A nanobody against a DUF2283 domain-containing protein

An isoleucine on a loop of the target is the most distinctive residue of this site, with three aromatic side chains of the starting nanobody resting against it. The target is a DUF2283 domain-containing protein from candidate-phyla bacteria, possibly just one domain of it. All structures and binding outcomes here come from computation, and none from experiment.

Target sequence: MIKNVNMKIQYDKIADAMYIYFKKGAVAQTKKISNRVLLDLDKEGNVLGMELLVASSQMSKKEIGKVSFEAPVYA

Starting nanobody: QVQLVESGGGVVQPGRSLRLSCAASGSISGLNYMGWYRQAPGKQRELVASIHSIVGITNYADSVKGRFTISRDNSKNTMYLQMNSLKPEDTAVYYCYARLLPTDPDAPDVFDNYWGQGTQVTVSS

Co-folded model of the target and the binder:
């Protein structure tokens, strides 16, 4: 079975920016949500990625390397 | 391949101004971030100011807020740092840094980044 797109998170410690990939595609537009949050969109408006700027001010450096994933449990 | 060329460094007296330039050339289509970093002898390299190349969001170290201004000339792919009210504590080698957008999610965790060679700024009586 071929796996679908994996969400990937990369932290650039030099730029202090975190990039979250949601799926592959050509970026048609970069949209500023705030001075700290950007979205990369394809031409149809789907989110390809999100960039968090000044990431260390939005979370501690201790927490930047930690991720918890919580998903619903189905019976 | 990306090249970064810094200029504008020098020796100045306290209270004076300098303007640094960093010209980016080469395969720059994915460039989304530029920043000025500095390193004084015996210290770690630290961020001075940054600008997001696509949307123009800026960020400054607390130690330079109100004195330094980062800007970019859209037509020349050149970033500037206007440094006013210079202090001896600003003495350092100043480096230009540039980053191209993160690559394909299936690629290794290395994004394309580049440093300039550095330009010396000395603030001394």
């Amino acid at each position: 079975m071929i796996k679908n797109v994996n969400m990937k998170i990369q932290y650039d410690k030099i730029a202090d920016a975190m990039y979250i990939y949601f799926k592959k595609g050509a970026v048609a537009q970069t949209k500023k949500i705030s001075n700290r949050v950007l979205l990369d969109l394809d031409k149809e408006g789907n989110v390809l990625g999100m960039e968090l700027l000044v990431a260390s001010s939005q979370m501690s450096k201790k927490e930047i390397g930690k991720v918890s994933f919580e998903a619903p449990v189905y019976a | 391949q990306v090249q970064l060329v810094e200029s504008g460094g020098g020796v100045v007296q306290p209270g004076r101004s300098l303007r640094l330039s960093c010209a980016a050339s080469g395969s720059i289509s994915g460039l989304n971030y530029m920043g000025w970093y500095r390193q004084a002898p015996g210290k770690q390299r630290e961020l001075v100011a940054s600008i997001h190349s696509i949307v123009g969001i800026t960020n400054y170290a607390d130690s330079v807020k109100g004195r330094f201004t980062i800007s970019r000339d859209n037509s020349k792919n050149t970033m500037y740092l206007q440094m006013n009210s210079l202090k001896p504590e600003d003495t350092a080698v100043y480096y230009c840094y540039a980053r191209l957008l993160p690559t394909d999610p299936d690629a290794p965790d290395v994004f394309d980044n580049y440093w300039g060679q550095g330009t010396q700024v000395t603030v001394s009586s």

Numbering runs sequentially along each chain, not by an antibody scheme. The isoleucine is target Ile14, met by binder Tyr37, Tyr97 and Trp115. Nearby, binder Arg99 forms salt bridges with target Asp12 and Glu51. CDR2 lies over target Thr30, Leu38 and Leu53, while CDR3 reaches target Lys8, Tyr21 and Lys24. Each step mutates the baseline, the best binder so far.

Step 1. Grafting Ile54→Leu and Asp104→Ser onto the baseline leaves its predicted grip about the same. In CDR2, Leu54 gives up the contact with target Thr30, but binder Val55 takes it over. In CDR3, position 104 only grazes the target either way, and the backbone hydrogen bonding to target Lys8 is rearranged. Neither mutation is kept.

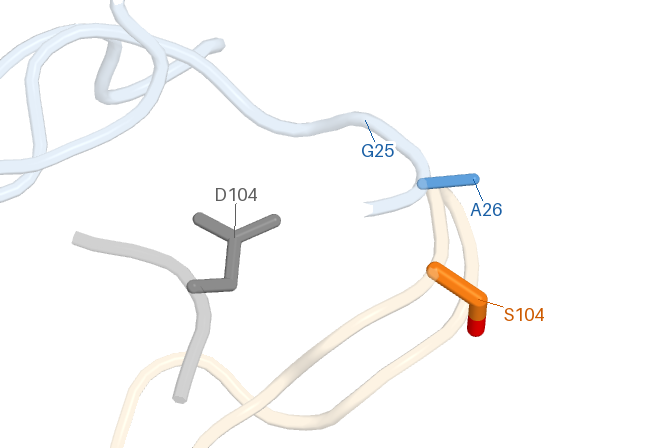
Asp104→Ser near target Gly25 and Ala26, with the old binder laid onto the new pose; the old side chain is gray, the new one orange and target residues blue. Only one of the repeated predictions is pictured each time, with dashes for its possible hydrogen bonds; the text follows the consensus of the predictions, so the two can differ.

Step 2. As a result of His52→Tyr and Tyr97→Arg, predicted affinity decreases. The variant cannot be placed on the target reliably, so its contacts are unknown. In the baseline, CDR2 His52 sits against target Leu38 and Leu53 and hydrogen-bonds to Glu51, while CDR3 Tyr97 touches Ile14 and hydrogen-bonds to Asp12. Each pairs a ring with a polar group, and either replacement could upset that fit. Both are dropped.

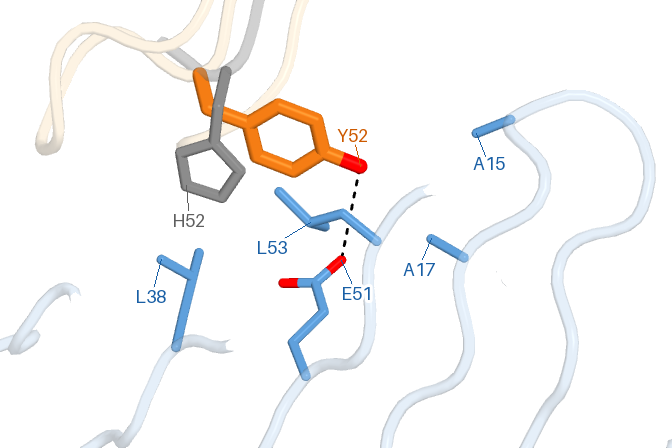
His52→Tyr, with target Leu38, Glu51 and Leu53.

Step 3. In the Tyr33→Lys, Arg99→Tyr variant, modelled recognition of the target is poorer than in the baseline. No trustworthy pose emerges. The pair replaces the CDR1 ring on target Ala15 with a charge and removes the CDR3 salt bridges to target Asp12 and Glu51. Either could be responsible, and the baseline stands.

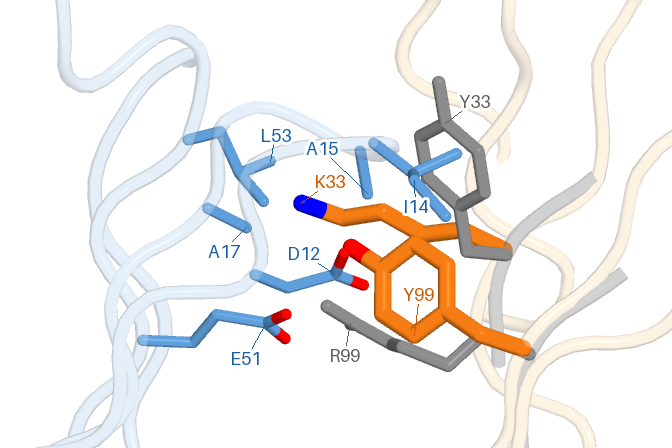
Arg99→Tyr and Tyr33→Lys, laid onto the earlier design's pose, with target Asp12, Ala15 and Glu51.

Step 4. Ile54→Thr and Val55→Thr leave the nanobody predicted to bind much as before. Thr54 only brushes target Thr30, whereas Thr55, similar in shape to valine, still rests on target Leu38. This part of CDR2 seems to tolerate small polar side chains without profiting from them, and neither is retained.

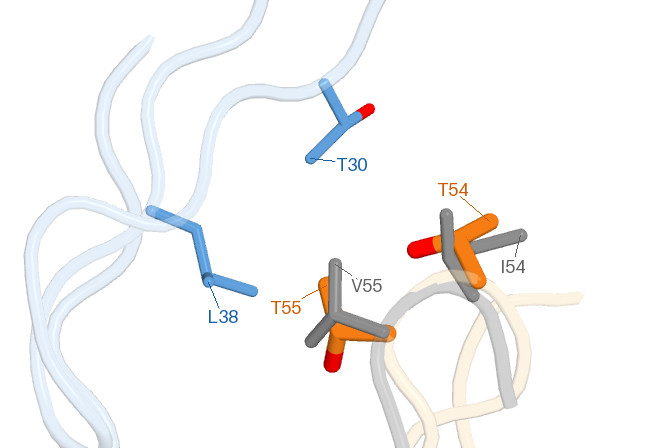
Val55→Thr and Ile54→Thr, with target Thr30 and Leu38.

Step 5. With Ile54→Lys, binding is expected to increase relative to the baseline. Lys54 still lies against target Thr30, and binder Val55 now joins it there. Lysine's long chain can preserve nonpolar contact while its charged end stays solvated, which may suit this spot better than isoleucine, leucine or threonine. This variant becomes the baseline.

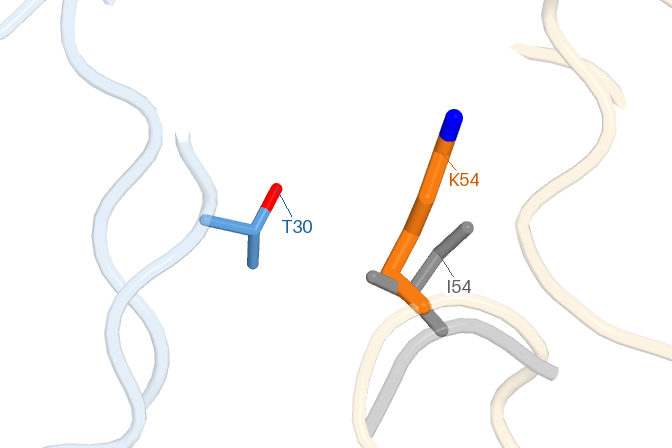
Ile54→Lys beside target Thr30.

Step 6. Tyr33→Gln with Asp109→Gly moves predicted binding essentially nowhere. Gln33 covers target Ala15 as the tyrosine did, so that contact does not require a ring. In CDR3, Gly109 loses the packing on target Lys8 and the backbone hydrogen bond to Gln10. New contacts, from binder Asn59 to target Val54 and binder Tyr97 to target Ala15, may compensate. The pair is set aside.

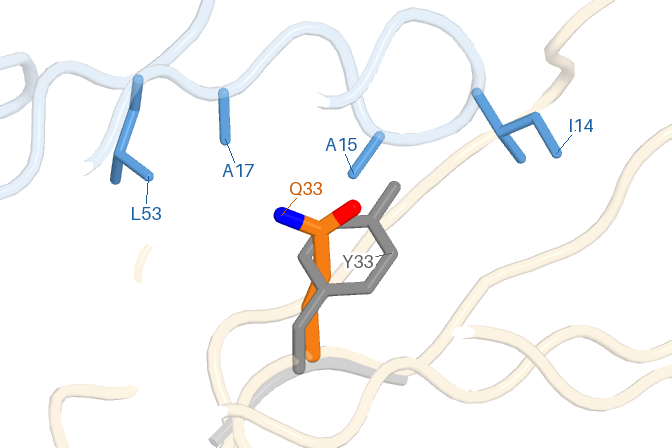
Tyr33→Gln, with target Ile14, Ala15 and Ala17.

Step 7. Adding Asn59→Gly and Pro105→Asp leaves the modelled grip roughly unchanged. Asn59 in CDR2 has only a glancing contact with target Val54 to lose. Position 105 in CDR3 skims target Lys24 before and after, and the new acid forms no salt bridge with it. Neither mutation is carried forward.

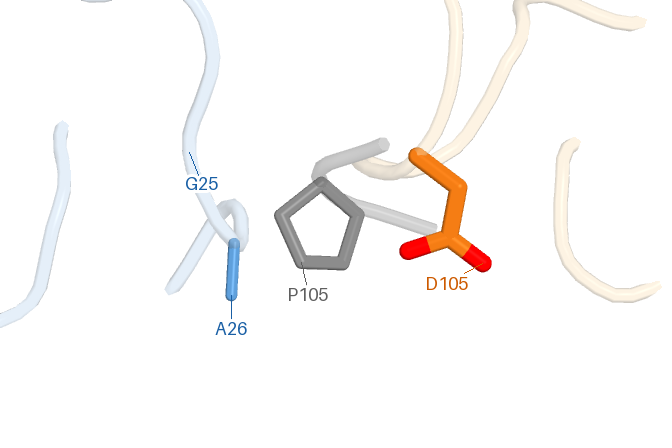
Pro105→Asp near target Gly25 and Ala26.

Step 8. After Phe111→Trp, predicted affinity holds. Both rings lie against target Gln10 and Asp12. This CDR3 position apparently has room for a larger aromatic, but the extra surface finds no new partner, and Phe111 stays.

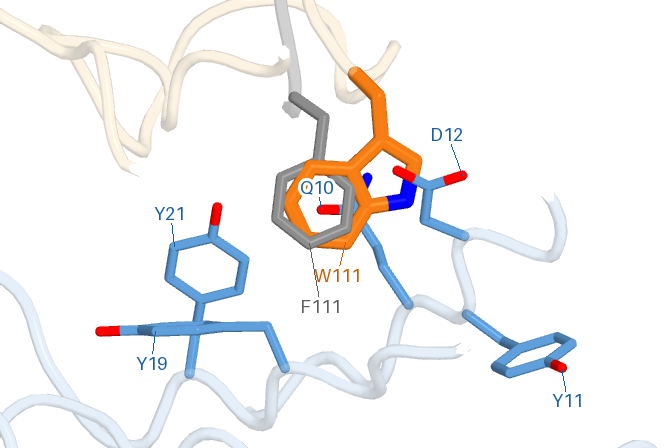
Phe111→Trp, with target Gln10, Asp12 and Tyr19.

Step 9. In the Pro102→Ser, Val110→Leu variant, computed recognition improves over the baseline. Val110 hardly reaches target Gln10, but Leu110 settles among Lys8, Gln10, Tyr19 and Tyr21 and makes a backbone hydrogen bond to Gln10. Ser102 loses a faint contact with target Tyr21. Hydrogen bonds from binder Asn32 to target Glu51 and binder Tyr97 to target Asp12 also lapse. Leucine's longer reach into an aromatic patch is a plausible explanation, though the serine may contribute. Both CDR3 mutations enter the baseline.

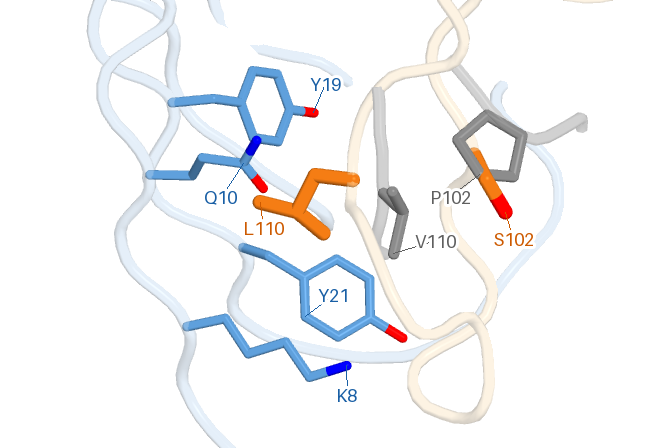
Val110→Leu and Pro102→Ser, with target Lys8, Gln10, Tyr19 and Tyr21.

Step 10. Tyr33→Arg and Leu101→Pro make the nanobody bind worse in the prediction. Arg33 trades contact with target Ala15 for a salt bridge to Glu51, and Pro101 in CDR3 stays on target Tyr19. The pose shifts, and framework Tyr37 loses both its packing and its hydrogen bond at target Ile14. The new ion pair may not repay that loss, or the proline may strain the loop. Both are discarded.

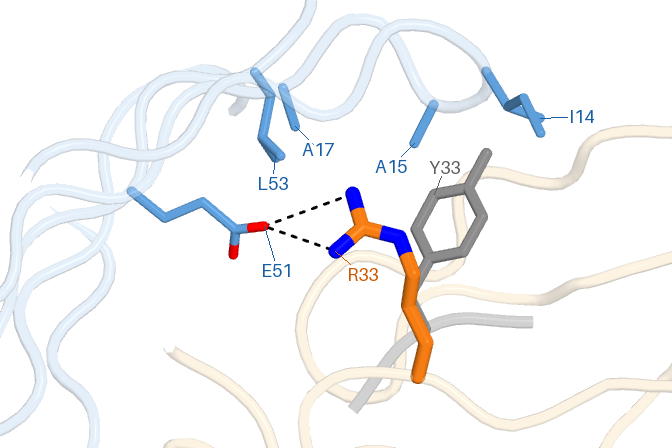
Tyr33→Arg, with target Ile14, Ala15 and Glu51.

Step 11. With Tyr97→Arg and Thr103→Trp, binding is expected to fall below the baseline. Arg97 still touches target Ile14 and adds a salt bridge to Asp12. Trp103 reaches target Tyr19, Tyr21 and Leu48, where the threonine had no stable contact. These gains do not explain the decline. Arg97 also features in step 2, which casts suspicion on it, but it is never tested alone. The baseline stays.

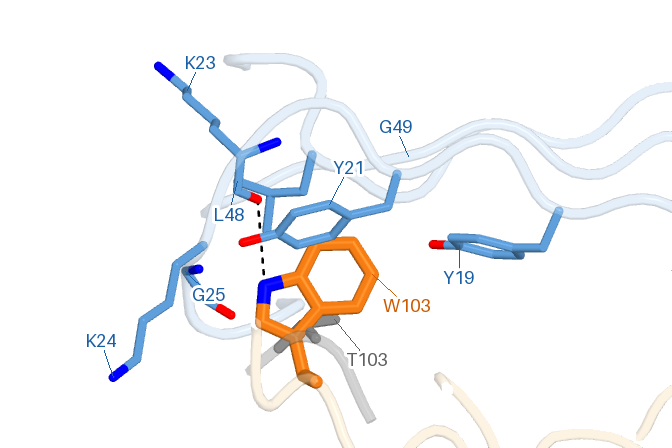
Thr103→Trp, with target Tyr19, Tyr21 and Leu48.

Step 12. Tyr33→Phe with Pro105→Ser pushes predicted binding upward. Phe33 keeps the contact with target Ala15. Ser105 only grazes target Lys24, giving up proline's packing there and on Tyr21, and its backbone hydrogen bond to Lys8. However, binder Thr103 now lies on target Tyr19 and Tyr21 and forms a backbone-to-backbone hydrogen bond with Gly25. Removing the proline may let CDR3 settle differently, although the two effects are not separated. Both are carried forward.

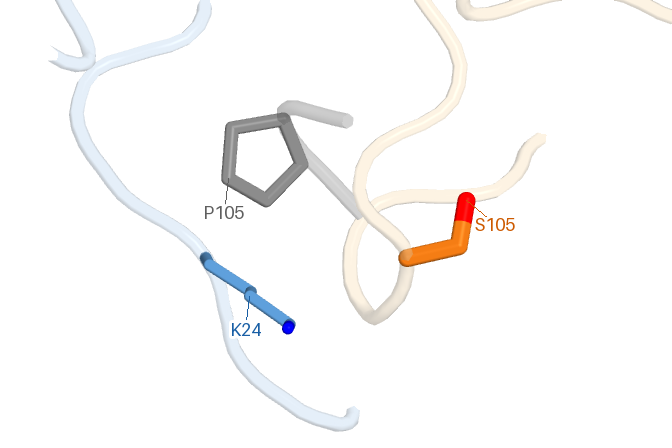
Pro105→Ser beside target Lys24, with the old binder laid onto the new pose.

Step 13. Introducing Asp104→Thr and Phe111→Ser loosens the predicted grip. Asp104 packs against target Gly25 and Ala26 with a backbone hydrogen bond to Gly25, whereas Thr104 just skims that loop. Ser111 abandons target Asp12 and Tyr19, and binder Leu110 loses Tyr19 and its hydrogen bond to target Gln10. CDR3 appears weakened in two places, and neither mutation is kept.

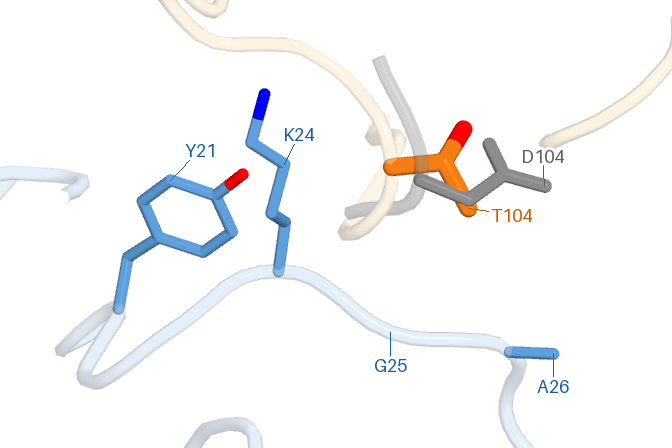
Asp104→Thr, with target Lys24, Gly25 and Ala26.

Step 14. As a result of Phe111→Val alone, predicted affinity decreases sharply. Valine leaves target Asp12 and Tyr19 and only brushes Gln10, and binder Leu110 again comes away from Tyr19. With tryptophan tolerated and both smaller residues appearing in poorer variants, position 111 seems to need a large ring, perhaps partly to support its neighbor. Phe111 remains.

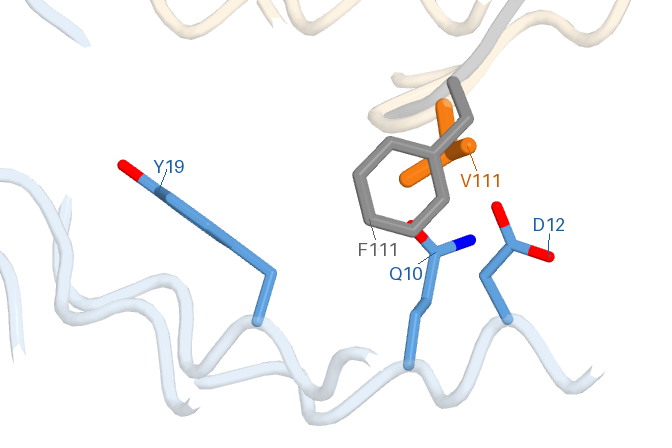
Phe111→Val, with target Gln10, Asp12 and Tyr19.

Step 15. In the Phe33→Ile, Arg99→Ser variant, modelled recognition is poorer than in the baseline. Ile33 still covers target Ala15, while Ser99 replaces the salt bridges to target Asp12 and Glu51 with a hydrogen bond to Asp12. Farther along CDR3, Thr103 and Asp104 each lose a contact with target Gly25. The cost cannot be assigned to either mutation, and both are dropped.

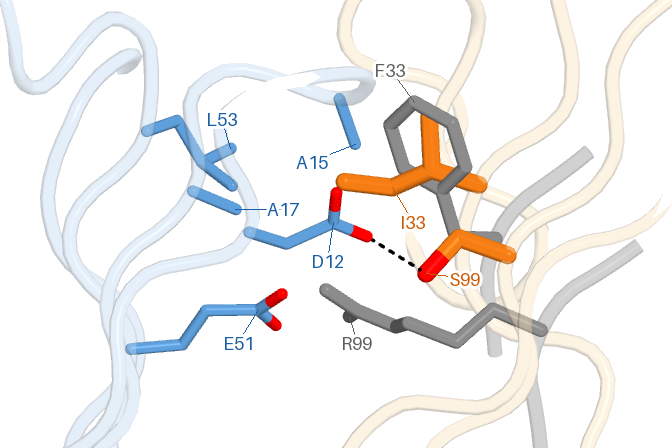
Arg99→Ser and Phe33→Ile, with target Asp12, Ala15 and Glu51.

Step 16. Leu101→Ile and Ala107→Gly are predicted to make the nanobody bind worse. Both CDR3 positions keep their contacts, Ile101 on target Tyr19 and the Gly107 backbone on target Lys8. The losses lie elsewhere: binder Asp104 lifts off target Gly25 and Ala26, and binder Pro108 loses its hydrogen bond to Lys8. Altered branching or added flexibility may disturb the loop's shape. The baseline is retained.

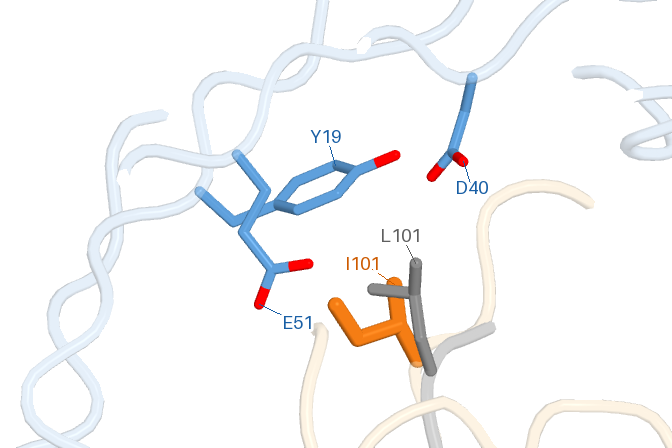
Leu101→Ile, with target Tyr19, Asp40 and Glu51.

Step 17. With Pro108→Leu, binding is expected to stay about level with the baseline. This CDR3 position keeps its backbone hydrogen bond to target Lys8 and loses the one to Gln10, which binder Asp109 now hydrogen-bonds instead. Contact through the main chain probably makes the side chain replaceable. The mutation is not adopted.

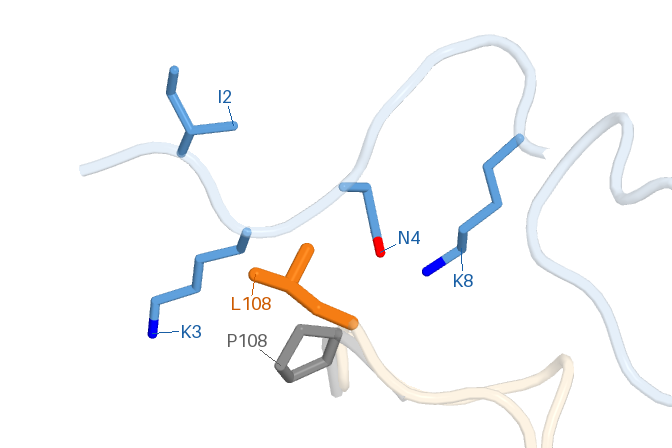
Pro108→Leu, with target Lys3, Asn4 and Lys8.

Step 18. Arg99→Asn with Pro108→Tyr pushes computed binding upward. Asn99 exchanges the salt bridges to target Asp12 and Glu51 for a hydrogen bond to Asp12, and Tyr108 keeps the backbone bonds to target Lys8 and Gln10. Binder Asn32 regains target Glu51, and binder Lys54 forms a salt bridge with target Asp40. Arginine is therefore dispensable at 99 in this setting. Serine makes the same Asp12 bond in a poorer variant, so that bond alone cannot explain the gain. Both mutations join the baseline.

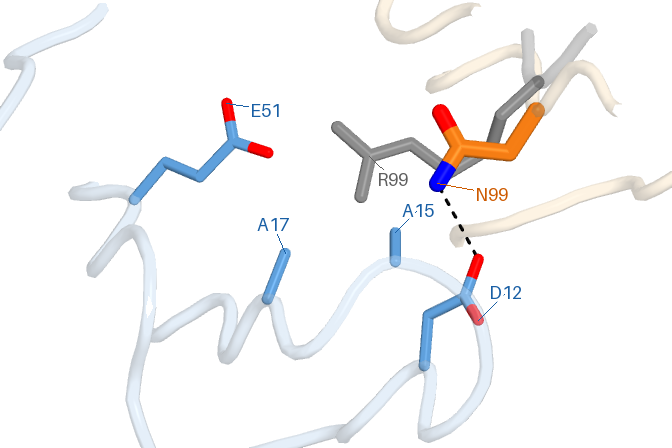
Arg99→Asn, with target Asp12, Ala15 and Glu51.

Step 19. Grafting Asp109→Asn and Leu110→Gln onto the baseline loosens its predicted grip. Position 109 is marginal either way. Gln110 keeps only the packing on target Gln10, losing Lys8, Tyr19, Tyr21 and the backbone hydrogen bond, and the salt bridge from binder Lys54 to target Asp40 also goes. A polar amide probably suits the tyrosine patch less well than leucine. Neither mutation is kept.

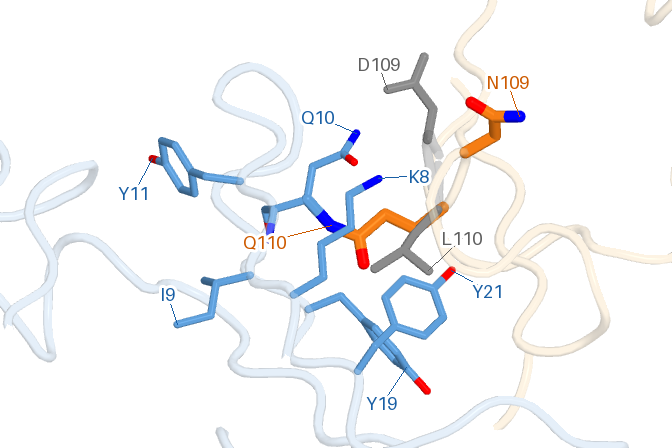
Leu110→Gln and Asp109→Asn, with target Lys8, Gln10, Tyr19 and Tyr21.

The best design overall is that of step 18, carrying Tyr33→Phe, Ile54→Lys, Arg99→Asn, Pro102→Ser, Pro105→Ser, Pro108→Tyr and Val110→Leu. It is predicted to bind far better than the starting nanobody, with a confidently modelled interface.

Final sequence: QVQLVESGGGVVQPGRSLRLSCAASGSISGLNFMGWYRQAPGKQRELVASIHSKVGITNYADSVKGRFTISRDNSKNTMYLQMNSLKPEDTAVYYCYANLLSTDSDAYDLFDNYWGQGTQVTVSS

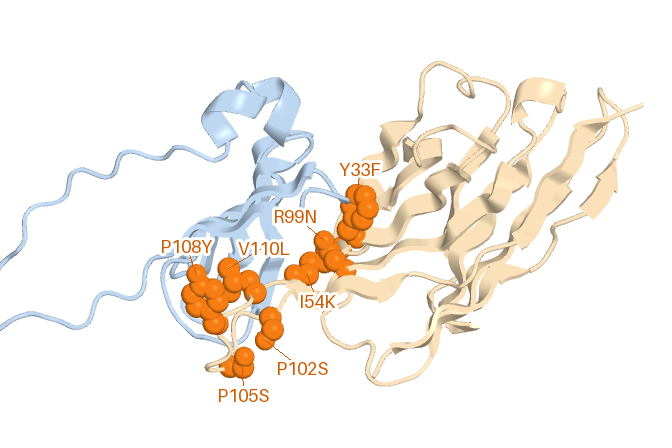
The final complex, with the target pale blue, the binder pale orange and side chains that differ from the start as orange spheres.

The predictions favor a binder that covers target Tyr19 and its neighbors with hydrophobic CDR3 side chains: a large aromatic at 111 and leucines at 110 and 101. The same loop holds target Lys8, Gln10 and Gly25 through backbone hydrogen bonds, so its shape appears to matter too. Binder Tyr37, Tyr97 and Trp115 surround target Ile14, and an uncharged residue at 33, phenylalanine in the best design, covers Ala15.

In CDR2, the favored design has His52, Val55 and Ile57 over target Leu38 and Leu53, and a lysine at 54 spanning Thr30 and Asp40. Neutral hydrogen-bond donors suffice for the other two acids, with binder Asn99 and Tyr97 on target Asp12, and binder Asn32 and His52 on target Glu51.

The clearest thing to avoid is a small side chain at 111. A polar residue at 110, a positive charge at 33 or 97, and disturbances to the CDR3 turn also look unfavorable, though that evidence comes from paired mutations. In these predictions, an added salt bridge or a bulkier side chain is no guarantee of tighter binding.